A phenylalanine in a loop of spore coat protein Y, from an unclassified Geomicrobium, offers an aromatic surface among charged neighbors. This protein is the target, and the starting binder is a helical miniprotein of 78 residues.

Target sequence: MKSFHCHSCSSCSKNTCSCVCETLKGIAKEQDRVQKSCGNGCYEKLLNPEPVYDTVPLILTTNMNRLLYALGDTREGESFITVFFRVDRVDGNCAVLELLRPFPELEIPAGMADVPLNQVVRNNDLLLVRTGQCTIVDCECLCTLKCLDPSFVE

Starting binder: SREARMRRDARELIRYYLDEFVRLKREGASWQELRYLAQRALKAFERFPSDLVEEIFREEHGPEIEEFARLLERVRNE

Co-folded model of the target and the binder:
């Protein structure tokens, strides 16, 4: 009998490439619920209450366990590279991912042999900033998803 | 070097929040939205030595960064 035929990473589920996709949907729903926690939108009228975390920062891999990278733009025409994302929404098999800009900037050596994830996370001052810039990925091309601490995100 | 990288990161972070400030002003943001941005910026800038941040603000010129600096000072003194 034929296996499923969607183009997916070798580590995805063979019945559906939906485990990462379903997790992204769940994360998006929880992020949306947090944004609505103030009831009828009177949040700012309540004397600027302390913010709650509204973002689960993500690291994703594609086939062959390669990190998903994206280029973002600064307003002055410069670029930044990121491996950190916030899911905005999932429409069918399309995940809309917002780029999170890292501070300090990642050092990605030419030829990228390894991701310095442990060094970046273990650096004592990682800050991730929402950019409003998005990329679209095919959920079925995503192999792994790692959630990072929401406190990294401003 | 690490110090050169730290300075570059601080400049980019300051520039990021300045650009957000300009955008919010252009969009007619409320004072509470601007105050919230300033609070977030001040917290984010604590990642860097304060004298480095002050030096970068002195190097940058223009009415927008001057207005942003005044907002930050106002919010810092709350």
């Amino acid at each position: 009998m034929k296996s499923f035929h969607c183009h997916s990473c070798s580590s995805c589920s063979k019945n559906t490439c939906s485990c990462v996709c379903e997790t992204l949907k769940g994360i998006a729903k929880e992020q949306d619920r947090v944004q609505k926690s103030c009831g009828n939108g009177c949040y700012e009228k309540l004397l600027n209450p302390e913010p709650v975390y509204d973002t689960v920062p993500l690291i994703l891999t594609t086939n062959m366990n390669r990190l998903l990278y994206a280029l973002g733009d600064t307003r002055e025409g410069e670029s930044f590279i990121t491996v950190f994302f916030r899911v905005d929404r999932v429409d069918g098999n399309c995940a809309v991912l917002e780029l999170l800009r890292p501070f300090p900037e990642l050092e990605i050596p030419a030829g990228m042999a390894d991701v310095p994830l442990n060094q970046v996370v273990r650096n004592n001052d990682l800050l991730l900033v929402r950019t409003g810039q998005c990329t679209i990925v095919d959920c079925e091309c995503l192999c792994t998803l790692k959630c990072l601490d929401p406190s990294f995100v401003e | 070097s690490r110090e050169a990288r730290m300075r570059r990161d601080a400049r980019e972070l300051i520039r990021y929040y300045l650009d957000e400030f300009v955008r919010l002003k252009r969009e007619g943001a409320s004072w509470q939205e601007l105050r919230y941005l300033a609070q977030r910026a001040l917290k984010a800038f604590e990642r860097f030595p304060s004298d480095l941040v002050e030096e970068i603000f002195r190097e940058e010129h223009g009415p927008e960064i001057e207005e942003f600096a005044r907002l930050l000072e106002r919010v810092r003194n709350e």

However plausible they seem, all the structures and binding effects here are computed, not measured. Each round makes one or two swaps in the parent sequence, the best binder so far.

Round 1 tries R5Y/L13F, which is predicted to be detrimental to binding. In the binder's first helix, Arg5 forms a salt bridge with target Glu107, and Leu13 rests against target Phe103 and Leu127. The variant cannot be placed reliably on the target. Lost charge or added bulk could be responsible, and neither swap is kept.

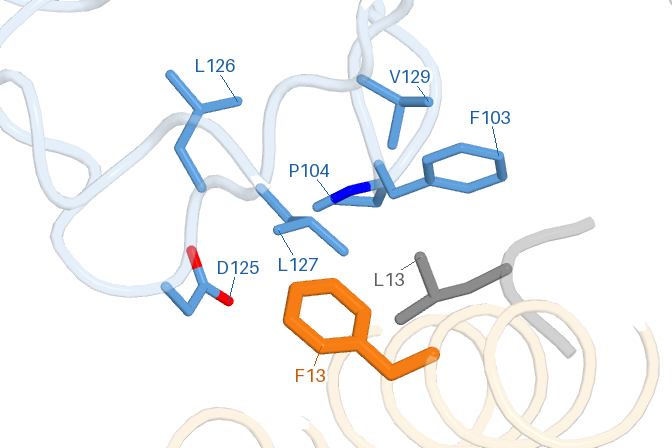
L13F beside target Phe103, Pro104 and Leu127, with the old side chain gray, the new one orange and target residues blue. Dashes in these pictures mark polar contacts in a single prediction; a bond that most other predictions lack is treated as absent in the text.

With D19N/R40L introduced in round 2, predicted affinity falls. Binder Asp19, in the first helix, only grazes target Arg75, whereas Arg40, in the second, pairs with target Glu154. Losing that salt bridge is a plausible cost, but the variant has no dependable pose to show it. Both swaps are dropped.

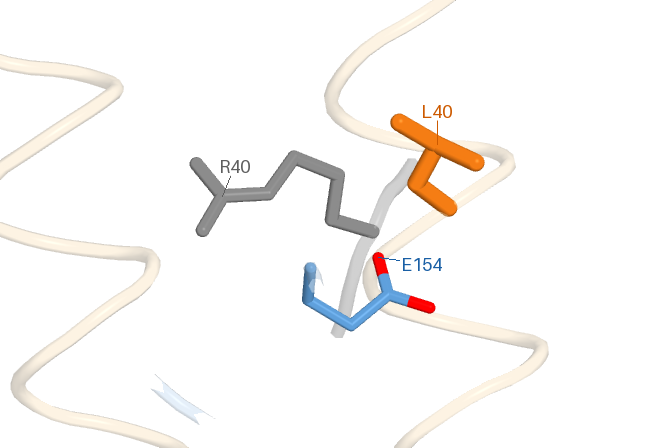
R40L beside target Glu154.

In round 3, the R40E variant's modelled affinity probably sinks below that of the parent sequence, which is retained. Again no clear pose emerges. An acid replaces the partner of target Glu154, and the result suggests that positive charge suits this position.

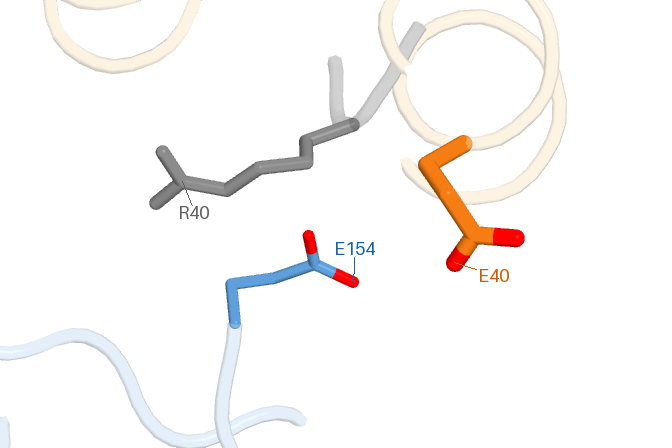
R40E beside target Glu154.

Round 4 tests Y16Q, which is about neutral for predicted binding. Tyr16, in the binder's first helix, lies against target Val129. Glutamine removes the ring, but the variant's placement is too uncertain to say what replaces that contact. The starting sequence remains the parent.

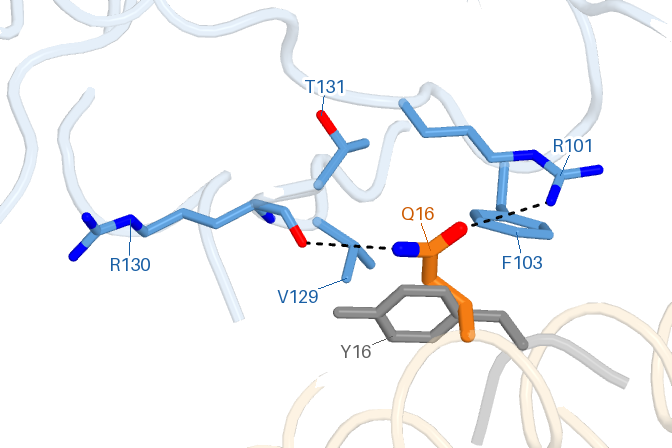
Y16Q near target Arg101, Phe103 and Val129.

With Y16H/F48Y in round 5, predicted affinity rises sharply. Binder His16 keeps a ring against target Val129. In a binder loop, Phe48 has no steady partner, while its replacement, longer by a hydroxyl, reaches target Pro104. Aromatic rings often sit well against proline, which may explain part of the gain, although neither swap is tested alone. Both enter the parent sequence.

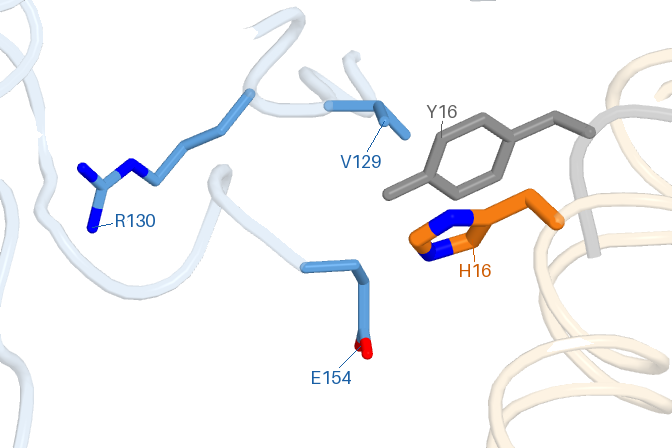
Y16H with target Val129, Arg130 and Glu154.

In round 6, the R8K/L13F variant's computed affinity probably drops far below the parent's. Arg8, in the first helix, forms a salt bridge with target Glu78, while Lys8 turns to target Glu105. Phe13 touches target Phe103 and Leu127, where this parent's leucine touches only the former. The binder shifts, its Tyr17 gaining a hydrogen bond to target Glu154 and its Asp9 losing one to the backbone of target Glu105. Either swap might drive the rearrangement, and both are discarded.

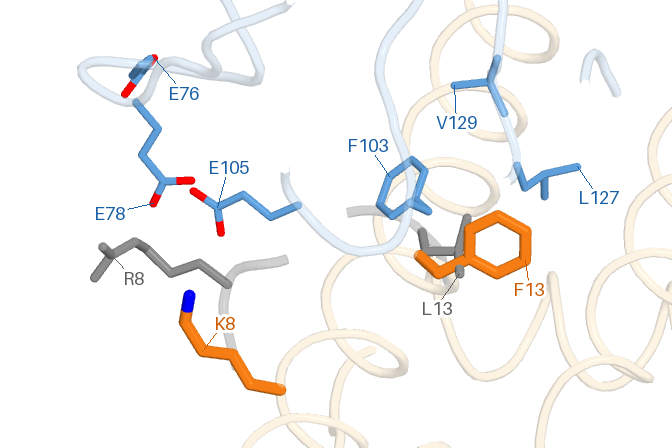
L13F and R8K with target Glu78, Phe103, Glu105 and Leu127.

Round 7 brings R40M/Y48T, predicted to be highly detrimental. Methionine cannot reproduce the salt bridge from binder Arg40 to target Glu154, and threonine lacks the ring that meets target Pro104. Both losses may count, though no reliable pose is available. The parent stands.

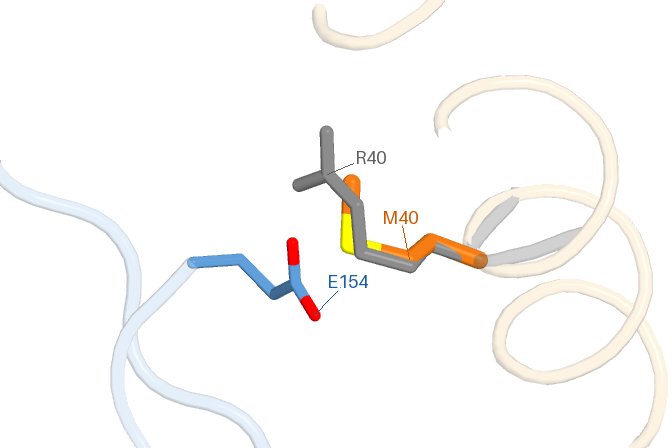
R40M near target Glu154, with the variant laid onto the earlier design's pose.

With E12D in round 8, modelled affinity rises. In the first helix, Glu12 hydrogen bonds to target Thr74 and the backbone of target Arg75. Aspartate, one methylene shorter, gives up these bonds but keeps the salt bridge to target Arg101 and nestles against target Arg75, Arg101 and Phe103. Elsewhere, binder Arg5 pairs with target Glu105, and binder His16 and Tyr17 gain hydrogen bonds to target Glu154. The shorter acid seems to seat the helix better, and it is carried forward.

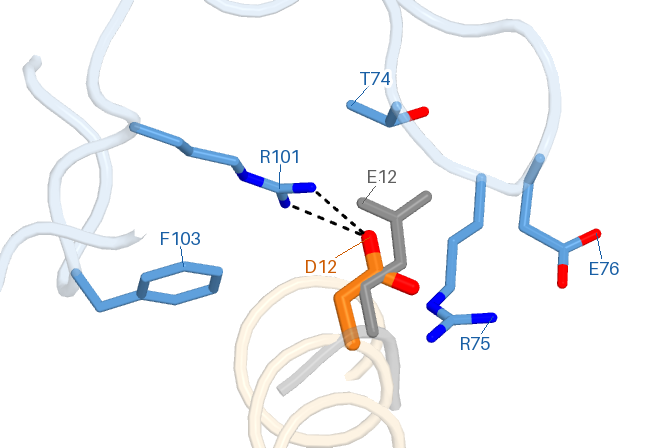
E12D among target Thr74, Arg75, Arg101 and Phe103.

In round 9, the R8N/E20K variant's predicted affinity probably climbs above the parent's. Asn8 trades the salt bridge with target Glu78 for a hydrogen bond and also touches target Glu76. Farther along the first helix, Glu20 has no steady contact, but Lys20 donates a hydrogen bond to the backbone of target Glu154. Binder Arg5 picks up target Glu78 and the backbone of target Ser79, while binder Arg47 loses its packing against target Phe103. Replacing an acid near an acidic target residue may help, but the credit cannot be divided. Both swaps join the parent sequence.

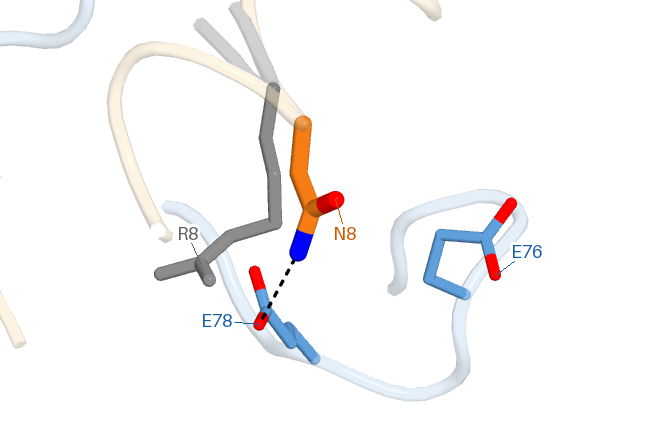
R8N with target Glu76 and Glu78.

Round 10 tests L13M/K20H, which is strongly detrimental to computed binding. Met13 retains leucine's contacts with target Phe103 and Leu127, but His20 scarcely reaches target Glu154 and loses the backbone bond. Hydrogen bonds from binder Asp9 and Tyr17 also disappear. Histidine's shorter reach or methionine's flexibility could loosen the helix, and neither swap is kept.

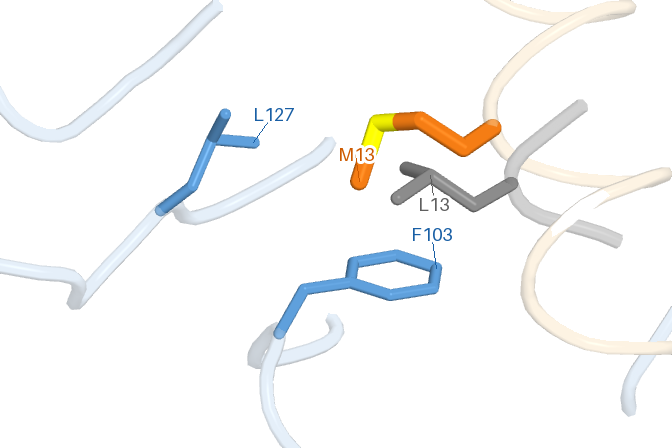
L13M with target Phe103 and Leu127.

With R23E in round 11, predicted affinity holds steady. Neither side chain at this first-helix position makes a lasting target contact, which probably explains why reversing the charge matters so little. The parent keeps arginine.

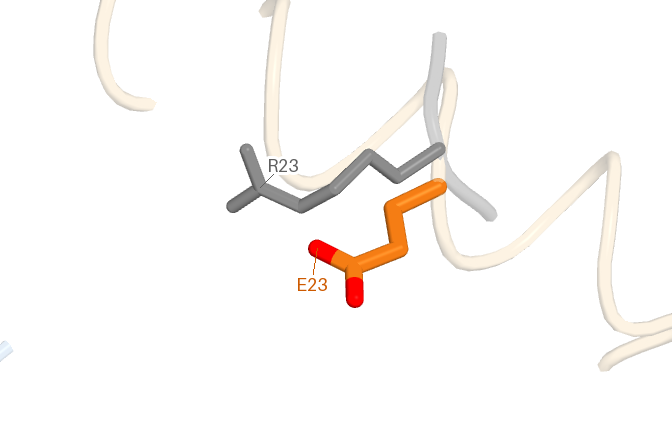
R23E, with no target residue close enough to be drawn.

In round 12, the L13I variant's modelled affinity probably stays level with the parent's. Isoleucine covers target Phe103 and Leu127 as leucine does, although binder Arg47 loses a hydrogen bond to the target's Phe103 backbone. The patch appears to accept either of these equally sized aliphatic side chains. Leucine stays.

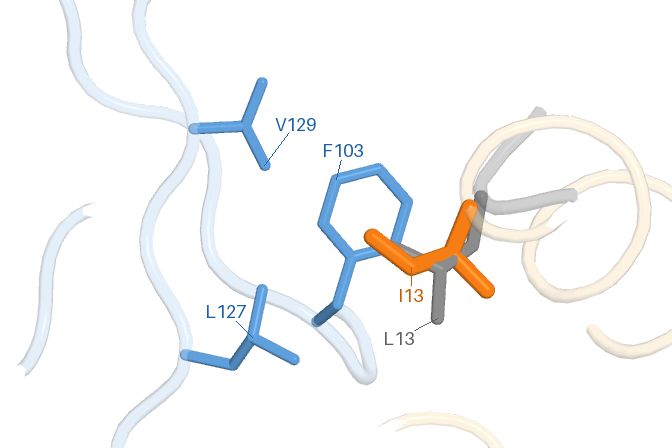
L13I with target Phe103, Leu127 and Val129.

Round 13 introduces Y17D/D19E, predicted to be very harmful to binding. In the first helix, Tyr17 lies against target Glu154 and hydrogen bonds to it, whereas Asp17 confronts it with a like charge. Binder His16 and Lys20 lose their bonds to that residue's backbone too. Since Glu19 preserves aspartate's salt bridge with target Arg75, position 17 is the likelier cause, though it is not isolated. Both swaps are dropped.

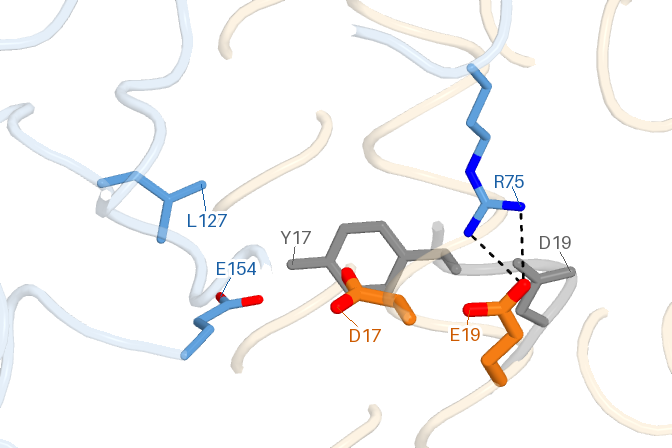
Y17D and D19E with target Arg75, Leu127 and Glu154.

With N8R/A44G in round 14, computed affinity is about unchanged. Arg8 restores the salt bridge to target Glu78, while binder Arg5 loses its bond to the backbone of target Ser79, so the changes may offset each other. In the second helix, glycine at position 44 only brushes target Leu127, as alanine does. The parent is retained.

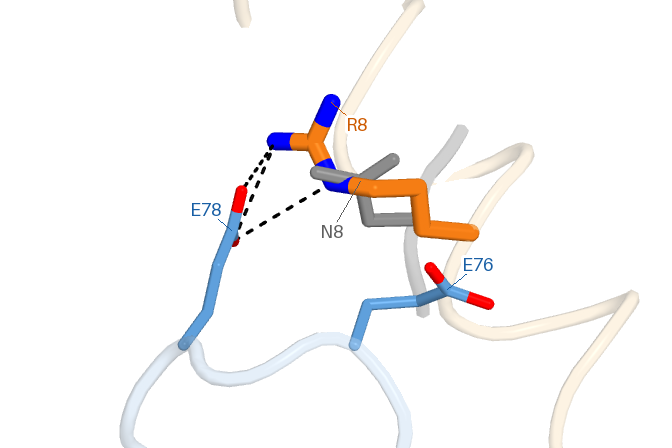
N8R with target Glu76 and Glu78.

In round 15, the D12N/Y48I variant's predicted affinity probably sinks far below the parent's. Uncharged Asn12 loses the salt bridge to target Arg101, and Ile48 no longer reaches target Pro104. The binder shifts, and its Arg5 leaves target Glu78, Ser79 and Glu105 for Glu107. Two anchors seem to have been released at once, and the variant is set aside.

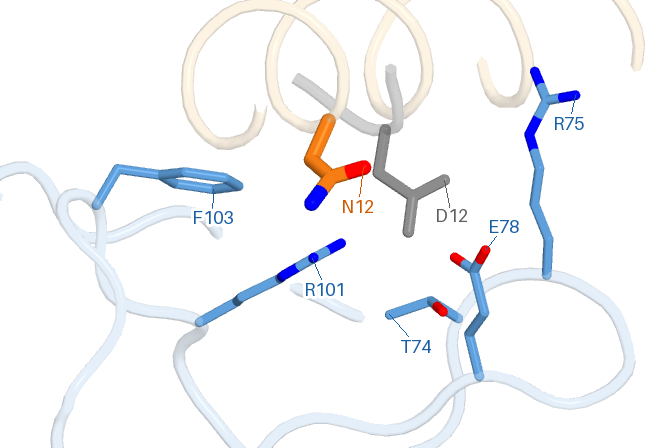
D12N near target Arg75, Arg101 and Phe103.

Round 16 tries D12E/Y48F, which is strongly detrimental to modelled binding. Glu12 keeps the bridge to target Arg101 and bonds to the backbone of target Arg75 and Glu76, but no longer lies against target Phe103. Phe48 loses target Pro104, as does binder Arg47. The result agrees with the earlier preference for aspartate, while leaving the share of the tyrosine hydroxyl unresolved. Neither reversion is kept.

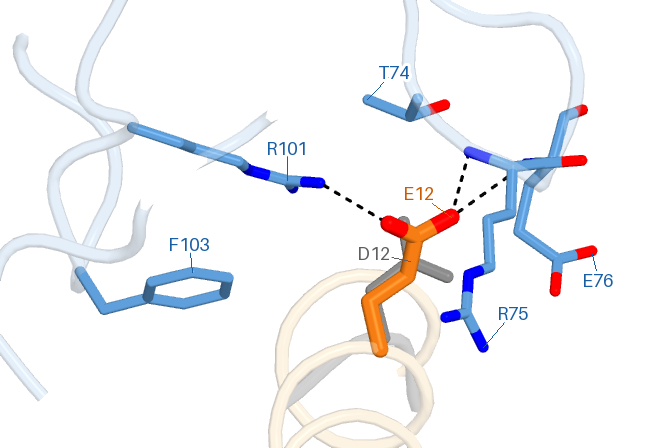
D12E among target Thr74, Arg75, Glu76, Arg101 and Phe103.

With L13I/R47Q in round 17, predicted affinity falls. Ile13 again preserves leucine's contacts. Arg47, in the second helix, forms a salt bridge with target Asp125, bonds to the backbone of target Phe103 and Asp125, and leans on target Pro104 and Leu127. Shorter, uncharged glutamine keeps only the proline contact. Because L13I alone is about neutral, R47Q probably accounts for the decline. The parent stands.

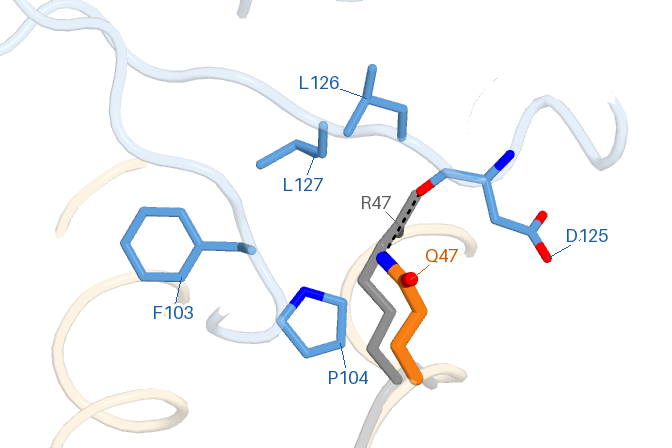
R47Q with target Phe103, Pro104, Asp125 and Leu127.

In round 18, the A44E variant's computed affinity probably falls far below the parent's. Where alanine hardly meets target Leu127, glutamate presses against it and brings negative charge near target Asp125. Binder Arg47 loses target Leu127, and binder Tyr48 loses target Pro104. Repulsion and crowding are both likely causes, and alanine stays.

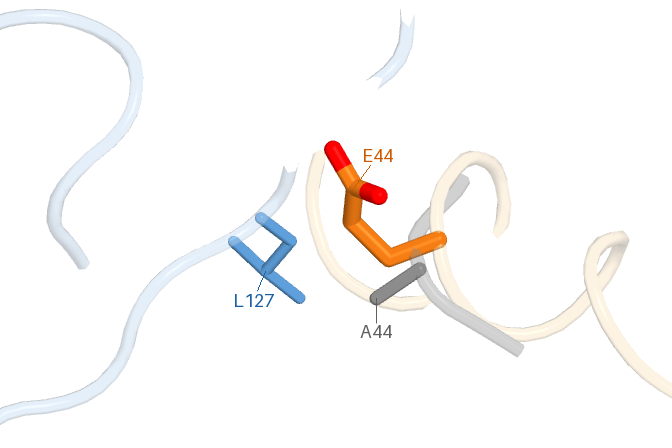
A44E beside target Leu127.

The best design is the parent sequence from round 9, which carries R8N/E12D/Y16H/E20K/F48Y and is predicted to bind far better than the start.

Final binder: SREARMRNDARDLIRHYLDKFVRLKREGASWQELRYLAQRALKAFERYPSDLVEEIFREEHGPEIEEFARLLERVRNE

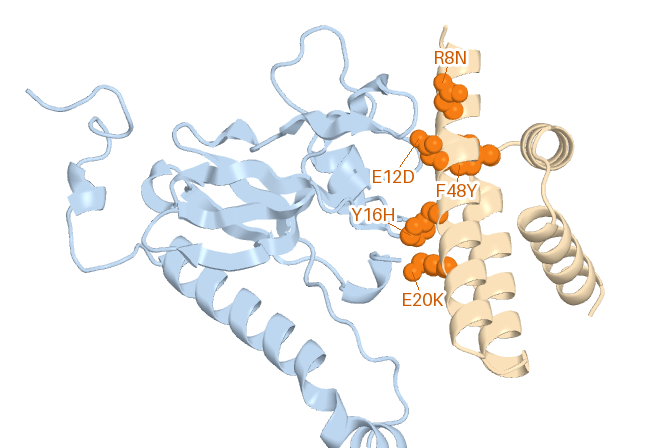
The final complex, with the target pale blue, the binder pale orange and side chains that differ from the start as orange spheres.

The predictions favor a binder that covers target Phe103 and Leu127 with leucine or isoleucine at position 13 and surrounds that patch with matched polar groups. The clearest preferences are a short acid at 12 for target Arg101, arginine at 40 for target Glu154, and arginine at 47 for target Asp125 and the nearby backbone. Paired swaps give less direct support to tyrosine at 48 against target Pro104, and to binder His16, Tyr17 and Lys20 as hydrogen bond donors around target Glu154. Position 8 appears to accept asparagine or arginine, position 23 tolerates either charge, and position 44 is best kept small. The changes to avoid, on these predictions, are acids at 40, 44 and probably 17, where they face the target's own acids, and, more tentatively, phenylalanine or methionine at 13.